The target is the putative Se/S carrier protein-like domain-containing protein from Bacillota, possibly a single domain of it.

Target sequence: MDYYLFAARSVTHAQRMERLLSDAGISAKIRRAGATITERGCGYTLEIPRRHAARAMQACRAGGVLPVKVLFVSDDGMQEVEL

Starting antibody Fv, with heavy and light chains each numbered sequentially: VH: DVQLQESGPSLVKPSQTLSLTCSVTGDSISSGFWSWIRKFPGNRLEYMGYVDYDGSPFYNPSLKSRISITRDTSKNQYYLDLNSVTTEDTATYYCANFQFDYWGQGTLVTVSA VL: DIVLTQSPATLSVTPGNSVSLSCRASQSVDDYLHWYQQKSHESPRLLIKFASELLSGIPSRFSGSGSGTDFTLSINSVETEDFGMYFCQQSDDIPFTFGGGTKLEIK

The two are predicted to dock like this:
Amino acid sequence: MDYYLFAARSVTHAQRMERLLSDAGISAKIRRAGATITERGCGYTLEIPRRHAARAMQACRAGGVLPVKVLFVSDDGMQEVEL
Amino acid sequence: DVQLQESGPSLVKPSQTLSLTCSVTGDSISSGFWSWIRKFPGNRLEYMGYVDYDGSPFYNPSLKSRISITRDTSKNQYYLDLNSVTTEDTATYYCANFQFDYWGQGTLVTVSA
Amino acid sequence: DIVLTQSPATLSVTPGNSVSLSCRASQSVDDYLHWYQQKSHESPRLLIKFASELLSGIPSRFSGSGSGTDFTLSINSVETEDFGMYFCQQSDDIPFTFGGGTKLEIK
């Protein structure tokens, strides 16, 4: 199944984005991430259903809390994208 | 409404393990992050660590291998174990949610021979 | 670890006057700085999150400002229930750390 990951620089950053999305009616799951995703080995990301990615990014922009990068995950693997 | 409550012994002897329970109502500990904080005499606060949504912990490096934070989702409780305590571990211990907008009332633990 | 330095250690004020409490971080924490009040025999109470966001139910006489390394908690027209300890706390990096506190007391 295709989905997006909004990478955070810290656990607090991830929780802050999650709260912003929840307030906007978007359910996102915090996931522990490896070094290749967060560049730190034990960071956190938000898993966001493909159908909500554009709204999620708009909510982050409106709230002033942006992911450090966005990854698209599919059967073909994972690639950094811009929303 | 979320409510947290610490429980455990108020007196622990040096070299023993300090064990505390945080009971949570109004929210499920199987989601979110759940913290332990302590306040020493003299008003110094120290963040001890958390347990996350799948039971993985973070520990303050100052506590190294002495600390363990675990949970039991069937009881909606999470736990603090601090090994090899000394009198310097005497403090009021708090549990709190990750955002720190809900705190337990705190429990004083005295480490004394 | 990020060190938070609060000043002054004690602040004496007559009710009705305004005060400002300082918190300085040893490195930038952006706006990941939070303020707590703690009265005797009570748990800490979150007042302000992310430097300036006032929590619901906290009187509007409380406000916060700053970013990076310098932060201020302001209380306009201090009331008798405001006396107690005030702590800042950063959540920019783990482990989270707290300042040493400012005691607000009646003059």

Every structure and effect on binding here comes from computation, not experiment.

Which way does predicted affinity move with heavy p.Phe98Thr, light p.Tyr32Ser and light p.Phe50Tyr? Heavy Phe98 packs against target Val11 and Gln15, while the two light-chain rings share target Thr12 and Arg16, with Tyr32 also reaching His13.

Prediction: Sharply downward, with no reliable pose. Removing two rings and making a third more polar probably strips the cover from the target's helix.

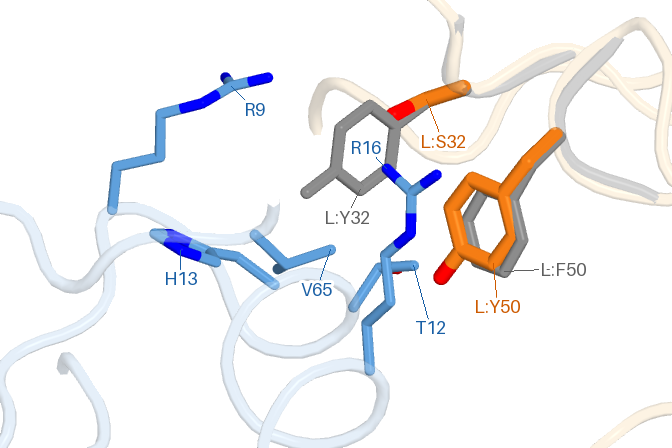
Light p.Tyr32Ser and p.Phe50Tyr, overlaid on the earlier pose near target Thr12, His13 and Arg16, with old side chains gray, new ones orange and target residues blue. Here and below, any dashes link polar atoms that lie close in one sampled model; the text follows the consensus of the predictions, so the two can differ.

What do heavy p.Tyr50Arg, heavy p.Phe98Met and light p.Glu53Thr do to modelled binding? Heavy Tyr50 grazes target Val11 and Tyr44, heavy Phe98 lies against that helix, and light Glu53 forms a salt bridge with target Arg16.

Prediction: They weaken it greatly, leaving the placement uncertain. Adding a positive charge and removing a negative one may both be costly against this arginine-rich surface.

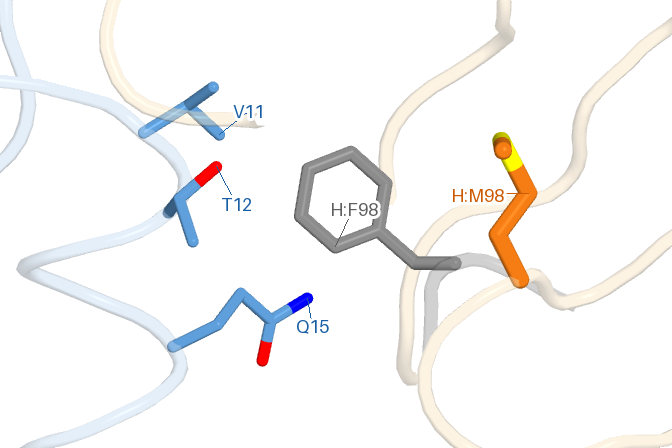
Heavy p.Phe98Met, overlaid on the earlier pose beside target Val11, Thr12 and Gln15.

Where does light p.Asp92Trp land relative to the running best, still the starting design? This CDR-L3 aspartate pairs with Arg9 in a target loop.

Prediction: On par, so it is not kept. The tryptophan packs against target Arg9, perhaps compensating for the salt bridge. Elsewhere, heavy Asp54 and Ser56 lose their bonds to target Arg32, and heavy Tyr53 leaves target Tyr44.

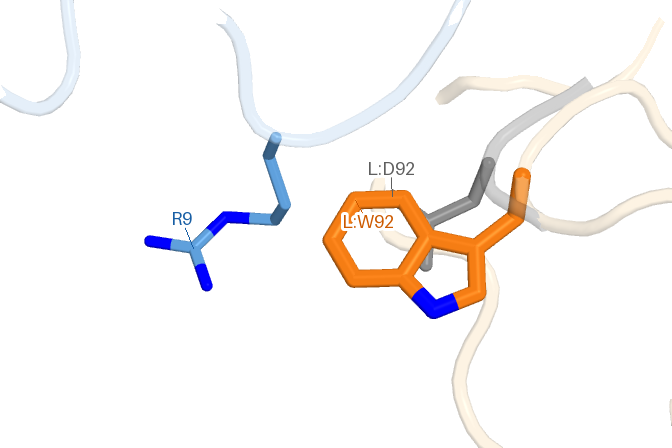
Light p.Asp92Trp beside target Arg9.

Up, down or flat: how do heavy p.Phe33Gln, heavy p.Ser56Tyr and light p.Asp92Leu affect computed binding? Heavy Phe33, in CDR-H1, nestles among target Val11, Gln15, Ile30 and Tyr44. Heavy Ser56 hydrogen-bonds to target Arg32, and light Asp92 pairs with target Arg9.

Prediction: Far down, without a dependable pose. A polar amide seems a poor match for the largely hydrophobic patch under heavy Phe33, though the other substitutions may contribute.

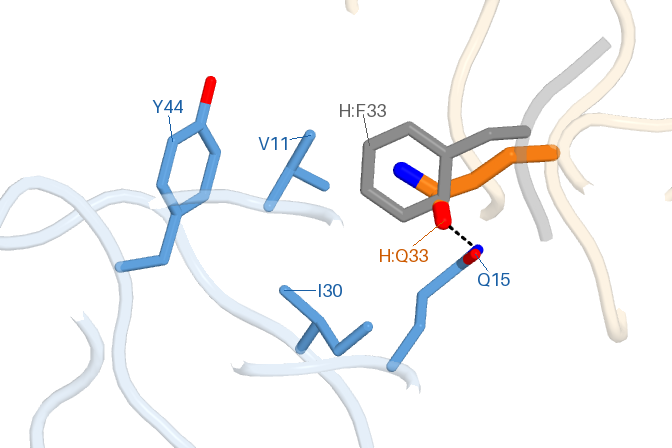
Heavy p.Phe33Gln among target Val11, Gln15, Ile30 and Tyr44.

Would light p.Phe50Gln make a stronger or weaker binder in the model? This CDR-L2 ring rests on target Thr12 and Arg16.

Prediction: Much weaker, and the mutant has no settled position. A flat aromatic face can lie along an arginine, and flexible, polar glutamine probably cannot supply the same packing.

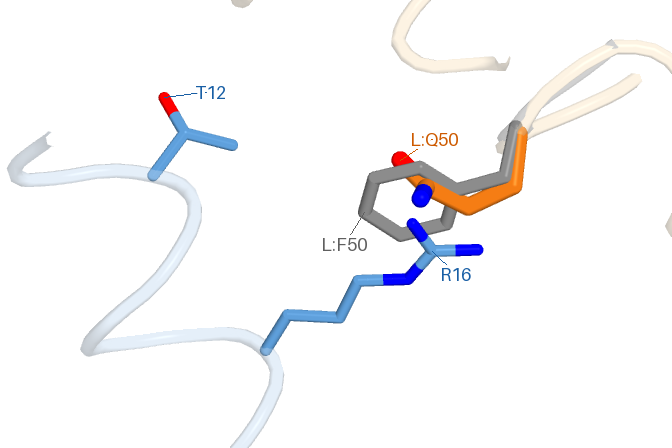
Light p.Phe50Gln, overlaid on the earlier pose beside target Thr12 and Arg16.

In which direction does heavy p.Phe33Tyr move the expected affinity? It adds a hydroxyl to the ring that spans target Val11 and Gln15 on the helix and Ile30 and Tyr44 on the strands.

Prediction: Steeply downward, with no trustworthy pose. The site may be too snug for the hydroxyl, or bury it without a partner. Aromatic character alone appears insufficient.

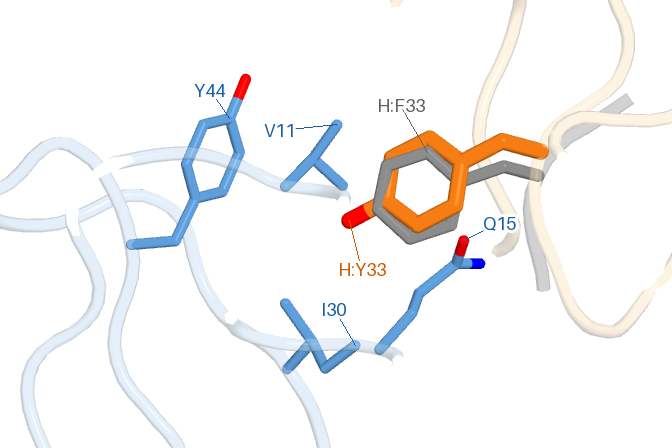
Heavy p.Phe33Tyr among target Val11, Gln15, Ile30 and Tyr44.

What happens to predicted binding with heavy p.Phe33Gly, heavy p.Tyr53Phe and light p.Asp31Glu? Heavy Phe33 fills the patch just described. Heavy Tyr53 packs against target Ile30 and Tyr44 and hydrogen-bonds to the backbone of target Ile30 and Arg32. Light Asp31 pairs with target Arg16.

Prediction: It weakens drastically, and no clear pose emerges. The cavity left by glycine is a likely cause, but the three effects cannot be separated.

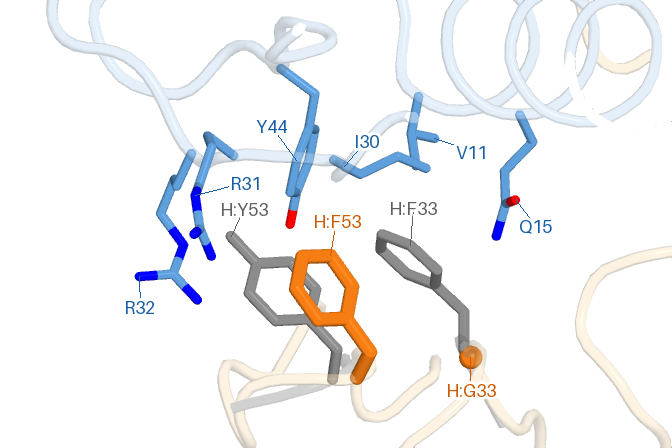
Heavy p.Tyr53Phe and p.Phe33Gly, overlaid on the earlier pose near target Val11, Ile30, Arg32 and Tyr44.

Where does a mutant with light p.Tyr32Phe, p.Asp93Ser and p.Pro95Thr stand against the running best? Light Tyr32 covers target Thr12, His13 and Arg16, light Asp93 only brushes target Arg40, and light Pro95 makes no lasting contact.

Prediction: Far below it, with its placement unresolved. The old contacts explain little, although losing the proline could reshape CDR-L3.

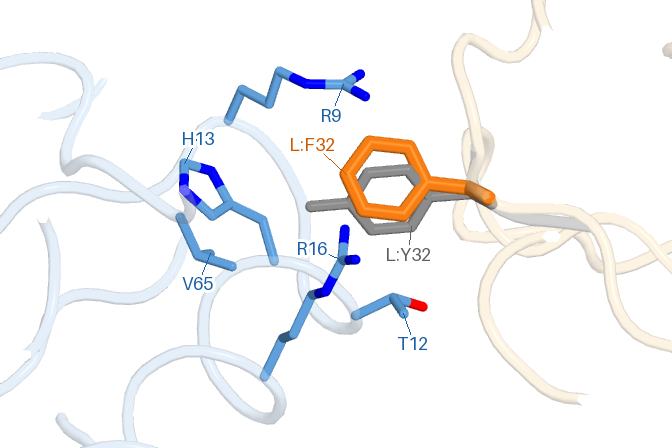
Light p.Tyr32Phe, overlaid on the earlier pose near target Thr12, His13 and Arg16.

Is modelled binding up, down or flat with heavy p.Phe33Met, p.Asp52Ile and p.Phe98Val? Both phenylalanines contact target Val11 and Gln15. Heavy Asp52, in CDR-H2, forms a salt bridge with target Arg32 and a hydrogen bond with target Tyr44.

Prediction: Down by a wide margin, with no credible pose. The replacements are hydrophobic, but probably reproduce neither the rings' shape nor the aspartate's polar anchoring.

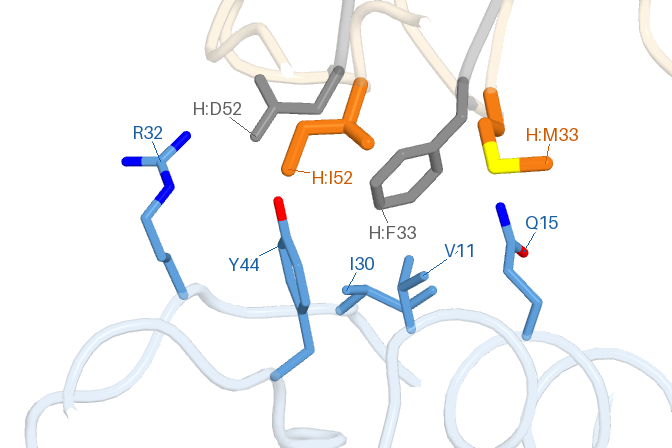
Heavy p.Phe33Met and p.Asp52Ile, overlaid on the earlier pose near target Val11, Arg32 and Tyr44.

If light p.Ser91Tyr is made, is the predicted binder stronger or weaker? This small CDR-L3 residue touches target Thr12 and shares a backbone hydrogen bond with it.

Prediction: Weaker. Tyrosine retains both contacts, but the pose shifts, probably to accommodate its bulk. Heavy Phe33 loses target Gln15 and Tyr44, and heavy Asp52 loses target Arg32. New contacts, including a salt bridge from heavy Asp101 to target Arg19, do not appear to compensate.

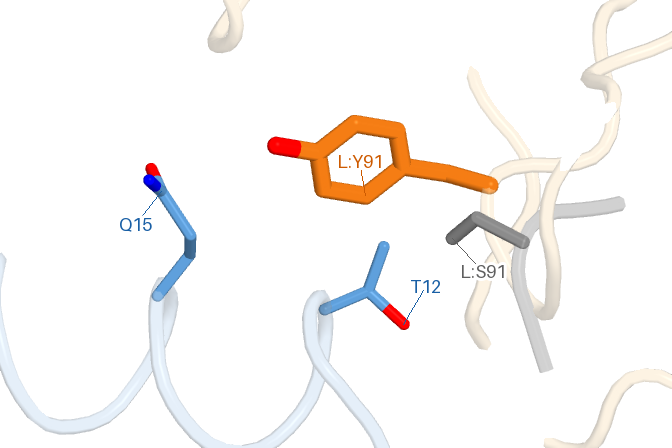
Light p.Ser91Tyr beside target Thr12 and Gln15.

Which way does computed affinity go with heavy p.Ser56Gln, light p.Asp92Trp and light p.Ile94Leu? Heavy Ser56 hydrogen-bonds to target Arg32, light Asp92 pairs with target Arg9, and light Ile94 skims target Val11.

Prediction: Upward, and all three carry forward in the new running best. Heavy Gln56 packs against target Arg32, light Leu94 settles onto target Val11, and light Trp92 lies against target Arg9 with a backbone hydrogen bond as well. Heavy Asp54 switches from target Arg32 to Arg31, and heavy Tyr53 loses some strand contacts. Broader packing may explain the gain, which the tryptophan alone did not deliver.

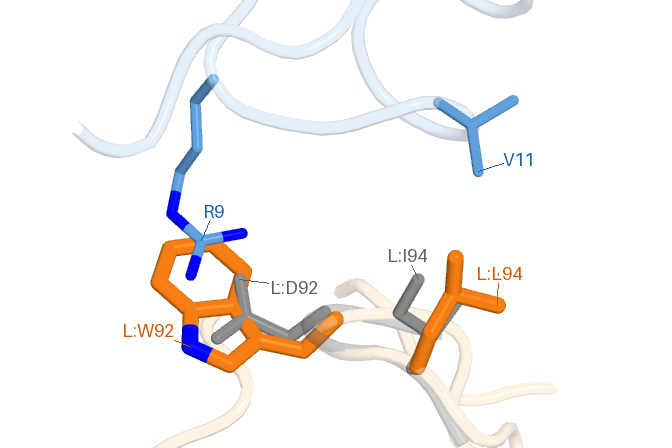
Light p.Asp92Trp and p.Ile94Leu beside target Arg9 and Val11.

What does light p.Asp31Asn do to expected binding? This CDR-L1 aspartate forms a salt bridge with target Arg16.

Prediction: It weakens it severely, and the pose becomes uncertain. Asparagine is nearly the same size but neutral, which suggests that the charge matters here.

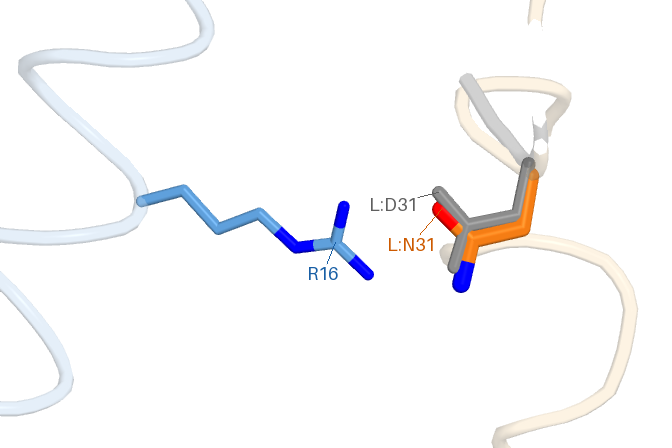
Light p.Asp31Asn, overlaid on the earlier pose beside target Arg16.

Where do heavy p.Asp52Tyr, heavy p.Tyr53Lys and light p.Phe50Val leave the design relative to the running best? Heavy Asp52 pairs with target Arg32. Heavy Tyr53 now hydrogen-bonds to target Glu18 and leans on target Lys29 and Ile30, while light Phe50 covers target Thr12 and Arg16.

Prediction: Far below it, with no convincing placement. An acid disappears, a lysine arrives near basic target residues, and the helix loses a ring; any of these could be responsible.

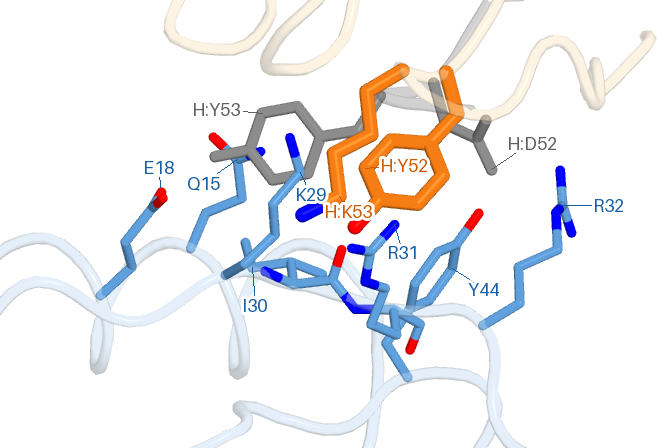
Heavy p.Asp52Tyr and p.Tyr53Lys, overlaid on the earlier pose near target Glu18, Lys29, Ile30 and Arg32.

Up, down or flat: what is the modelled effect of heavy p.Phe33Ile, p.Asp52Gly and p.Phe98Val? Heavy Phe33 meets target Val11, Ile30 and Tyr44, heavy Asp52 holds target Arg32, and heavy Phe98 meets target Val11 and Gln15.

Prediction: Far down, and the mutant cannot be placed reliably. Smaller branched side chains probably leave gaps around target Val11, while glycine offers no salt bridge.

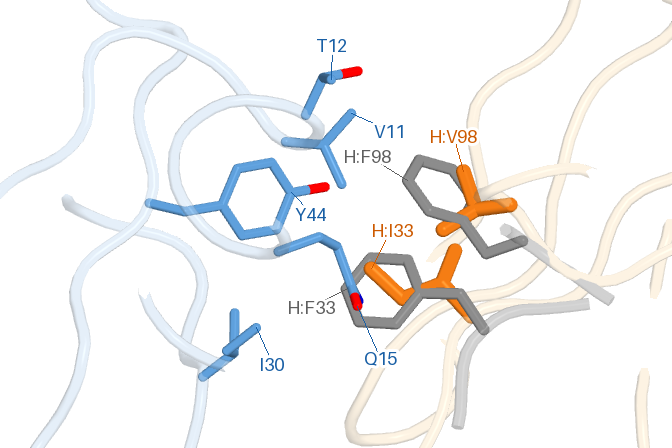
Heavy p.Phe33Ile and p.Phe98Val near target Val11, Gln15, Ile30 and Tyr44.

Would heavy p.Asp52Ser, light p.Trp92Asp and light p.Asp93Ser give a stronger or weaker predicted binder? Heavy Asp52 pairs with target Arg32. Light Trp92 packs against target Arg9, which now also forms a salt bridge with light Asp93.

Prediction: Much weaker, with no well-defined pose. Disturbing two arginine sites together may be more than the restored aspartate can offset.

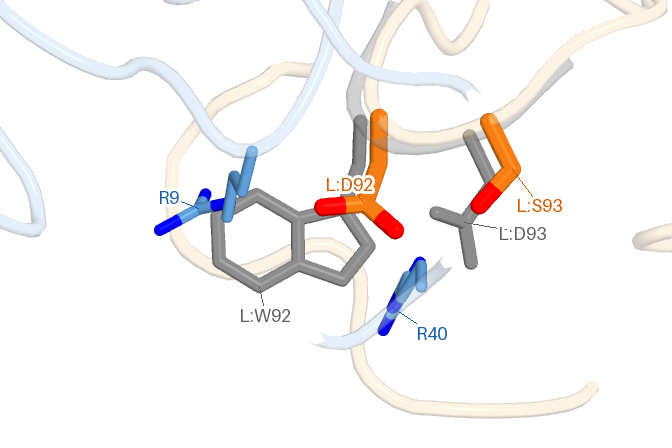
Light p.Trp92Asp and p.Asp93Ser near target Arg9 and Arg40.

In which direction does predicted affinity move with heavy p.Tyr53Phe alone? The tyrosine hydrogen-bonds to target Glu18 and rests against target Lys29 and Ile30.

Prediction: Upward, and this mutant becomes the running best. The phenylalanine packs against target Ile30, Arg31, Arg32 and Tyr44, so dropping the hydroxyl seems to let the ring settle across the strands. Heavy Asp54 trades its salt bridge with target Arg31 for packing on Arg32. The earlier loss involving this substitution may therefore have come from its companions, though the background differed.

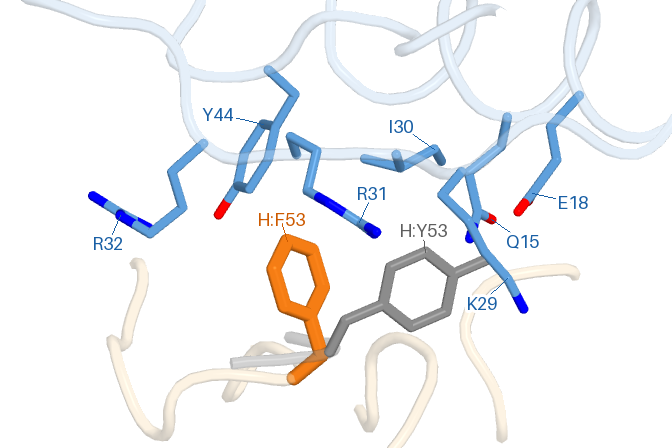
Heavy p.Tyr53Phe near target Glu18, Ile30, Arg31, Arg32 and Tyr44.

What does light p.Trp92Asp alone do to computed binding? The tryptophan packs against target Arg9 and shares a backbone hydrogen bond with it.

Prediction: It weakens it, so the tryptophan stays. The aspartate forms salt bridges with target Arg9 and Arg40, and light Asp30 gains one with Arg9. In this background, broad ring packing seems worth more than additional, probably solvent-exposed, charge pairs.

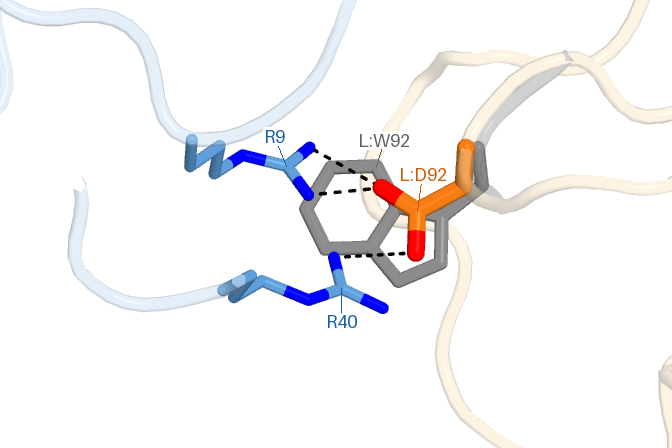
Light p.Trp92Asp near target Arg9 and Arg40.

The best design overall carries heavy p.Tyr53Phe and p.Ser56Gln with light p.Asp92Trp and p.Ile94Leu. It has a confidently modelled interface and is predicted to bind far better than the starting design.

Final sequence: VH: DVQLQESGPSLVKPSQTLSLTCSVTGDSISSGFWSWIRKFPGNRLEYMGYVDFDGQPFYNPSLKSRISITRDTSKNQYYLDLNSVTTEDTATYYCANFQFDYWGQGTLVTVSA VL: DIVLTQSPATLSVTPGNSVSLSCRASQSVDDYLHWYQQKSHESPRLLIKFASELLSGIPSRFSGSGSGTDFTLSINSVETEDFGMYFCQQSWDLPFTFGGGTKLEIK

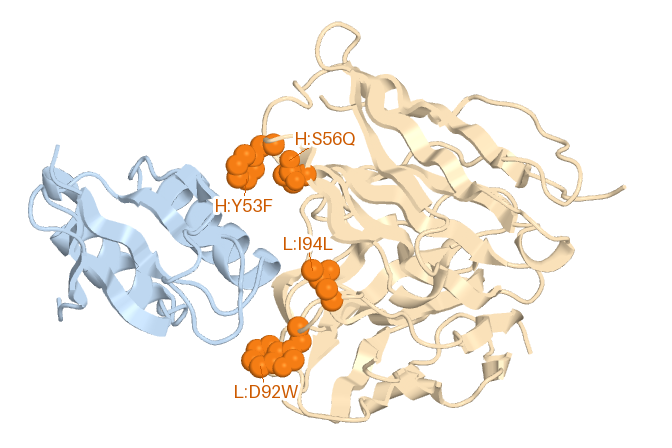
The whole final complex, with the target pale blue, the binder pale orange and side chains that differ from the start as orange spheres.

What does this target want from a binder? The predictions favor closely fitted aromatic rings flanked by well-placed acids. Phenylalanines at heavy 33 and 53 cover the patch around target Ile30 and Tyr44, and both fare better than tyrosine. Light Phe50 covers target Thr12 and Arg16, and light 91 is better left small. Heavy Phe98 and light Tyr32 also line the helix, although they were changed only in combinations.

Among the target's arginines, Arg16 favors the negative charge of light Asp31. Arg32 pairs with heavy Asp52, whose replacements all fared badly, though never alone. Arg9 favors tryptophan at light 92, with light Asp93 alongside, in designs that also carry heavy Gln56 and light Leu94, whose separate contributions are unknown.

The predictions argue against shrinking the central rings or making them more polar, neutralizing the anchoring acids, crowding target Thr12, and giving up good packing merely to add salt bridges.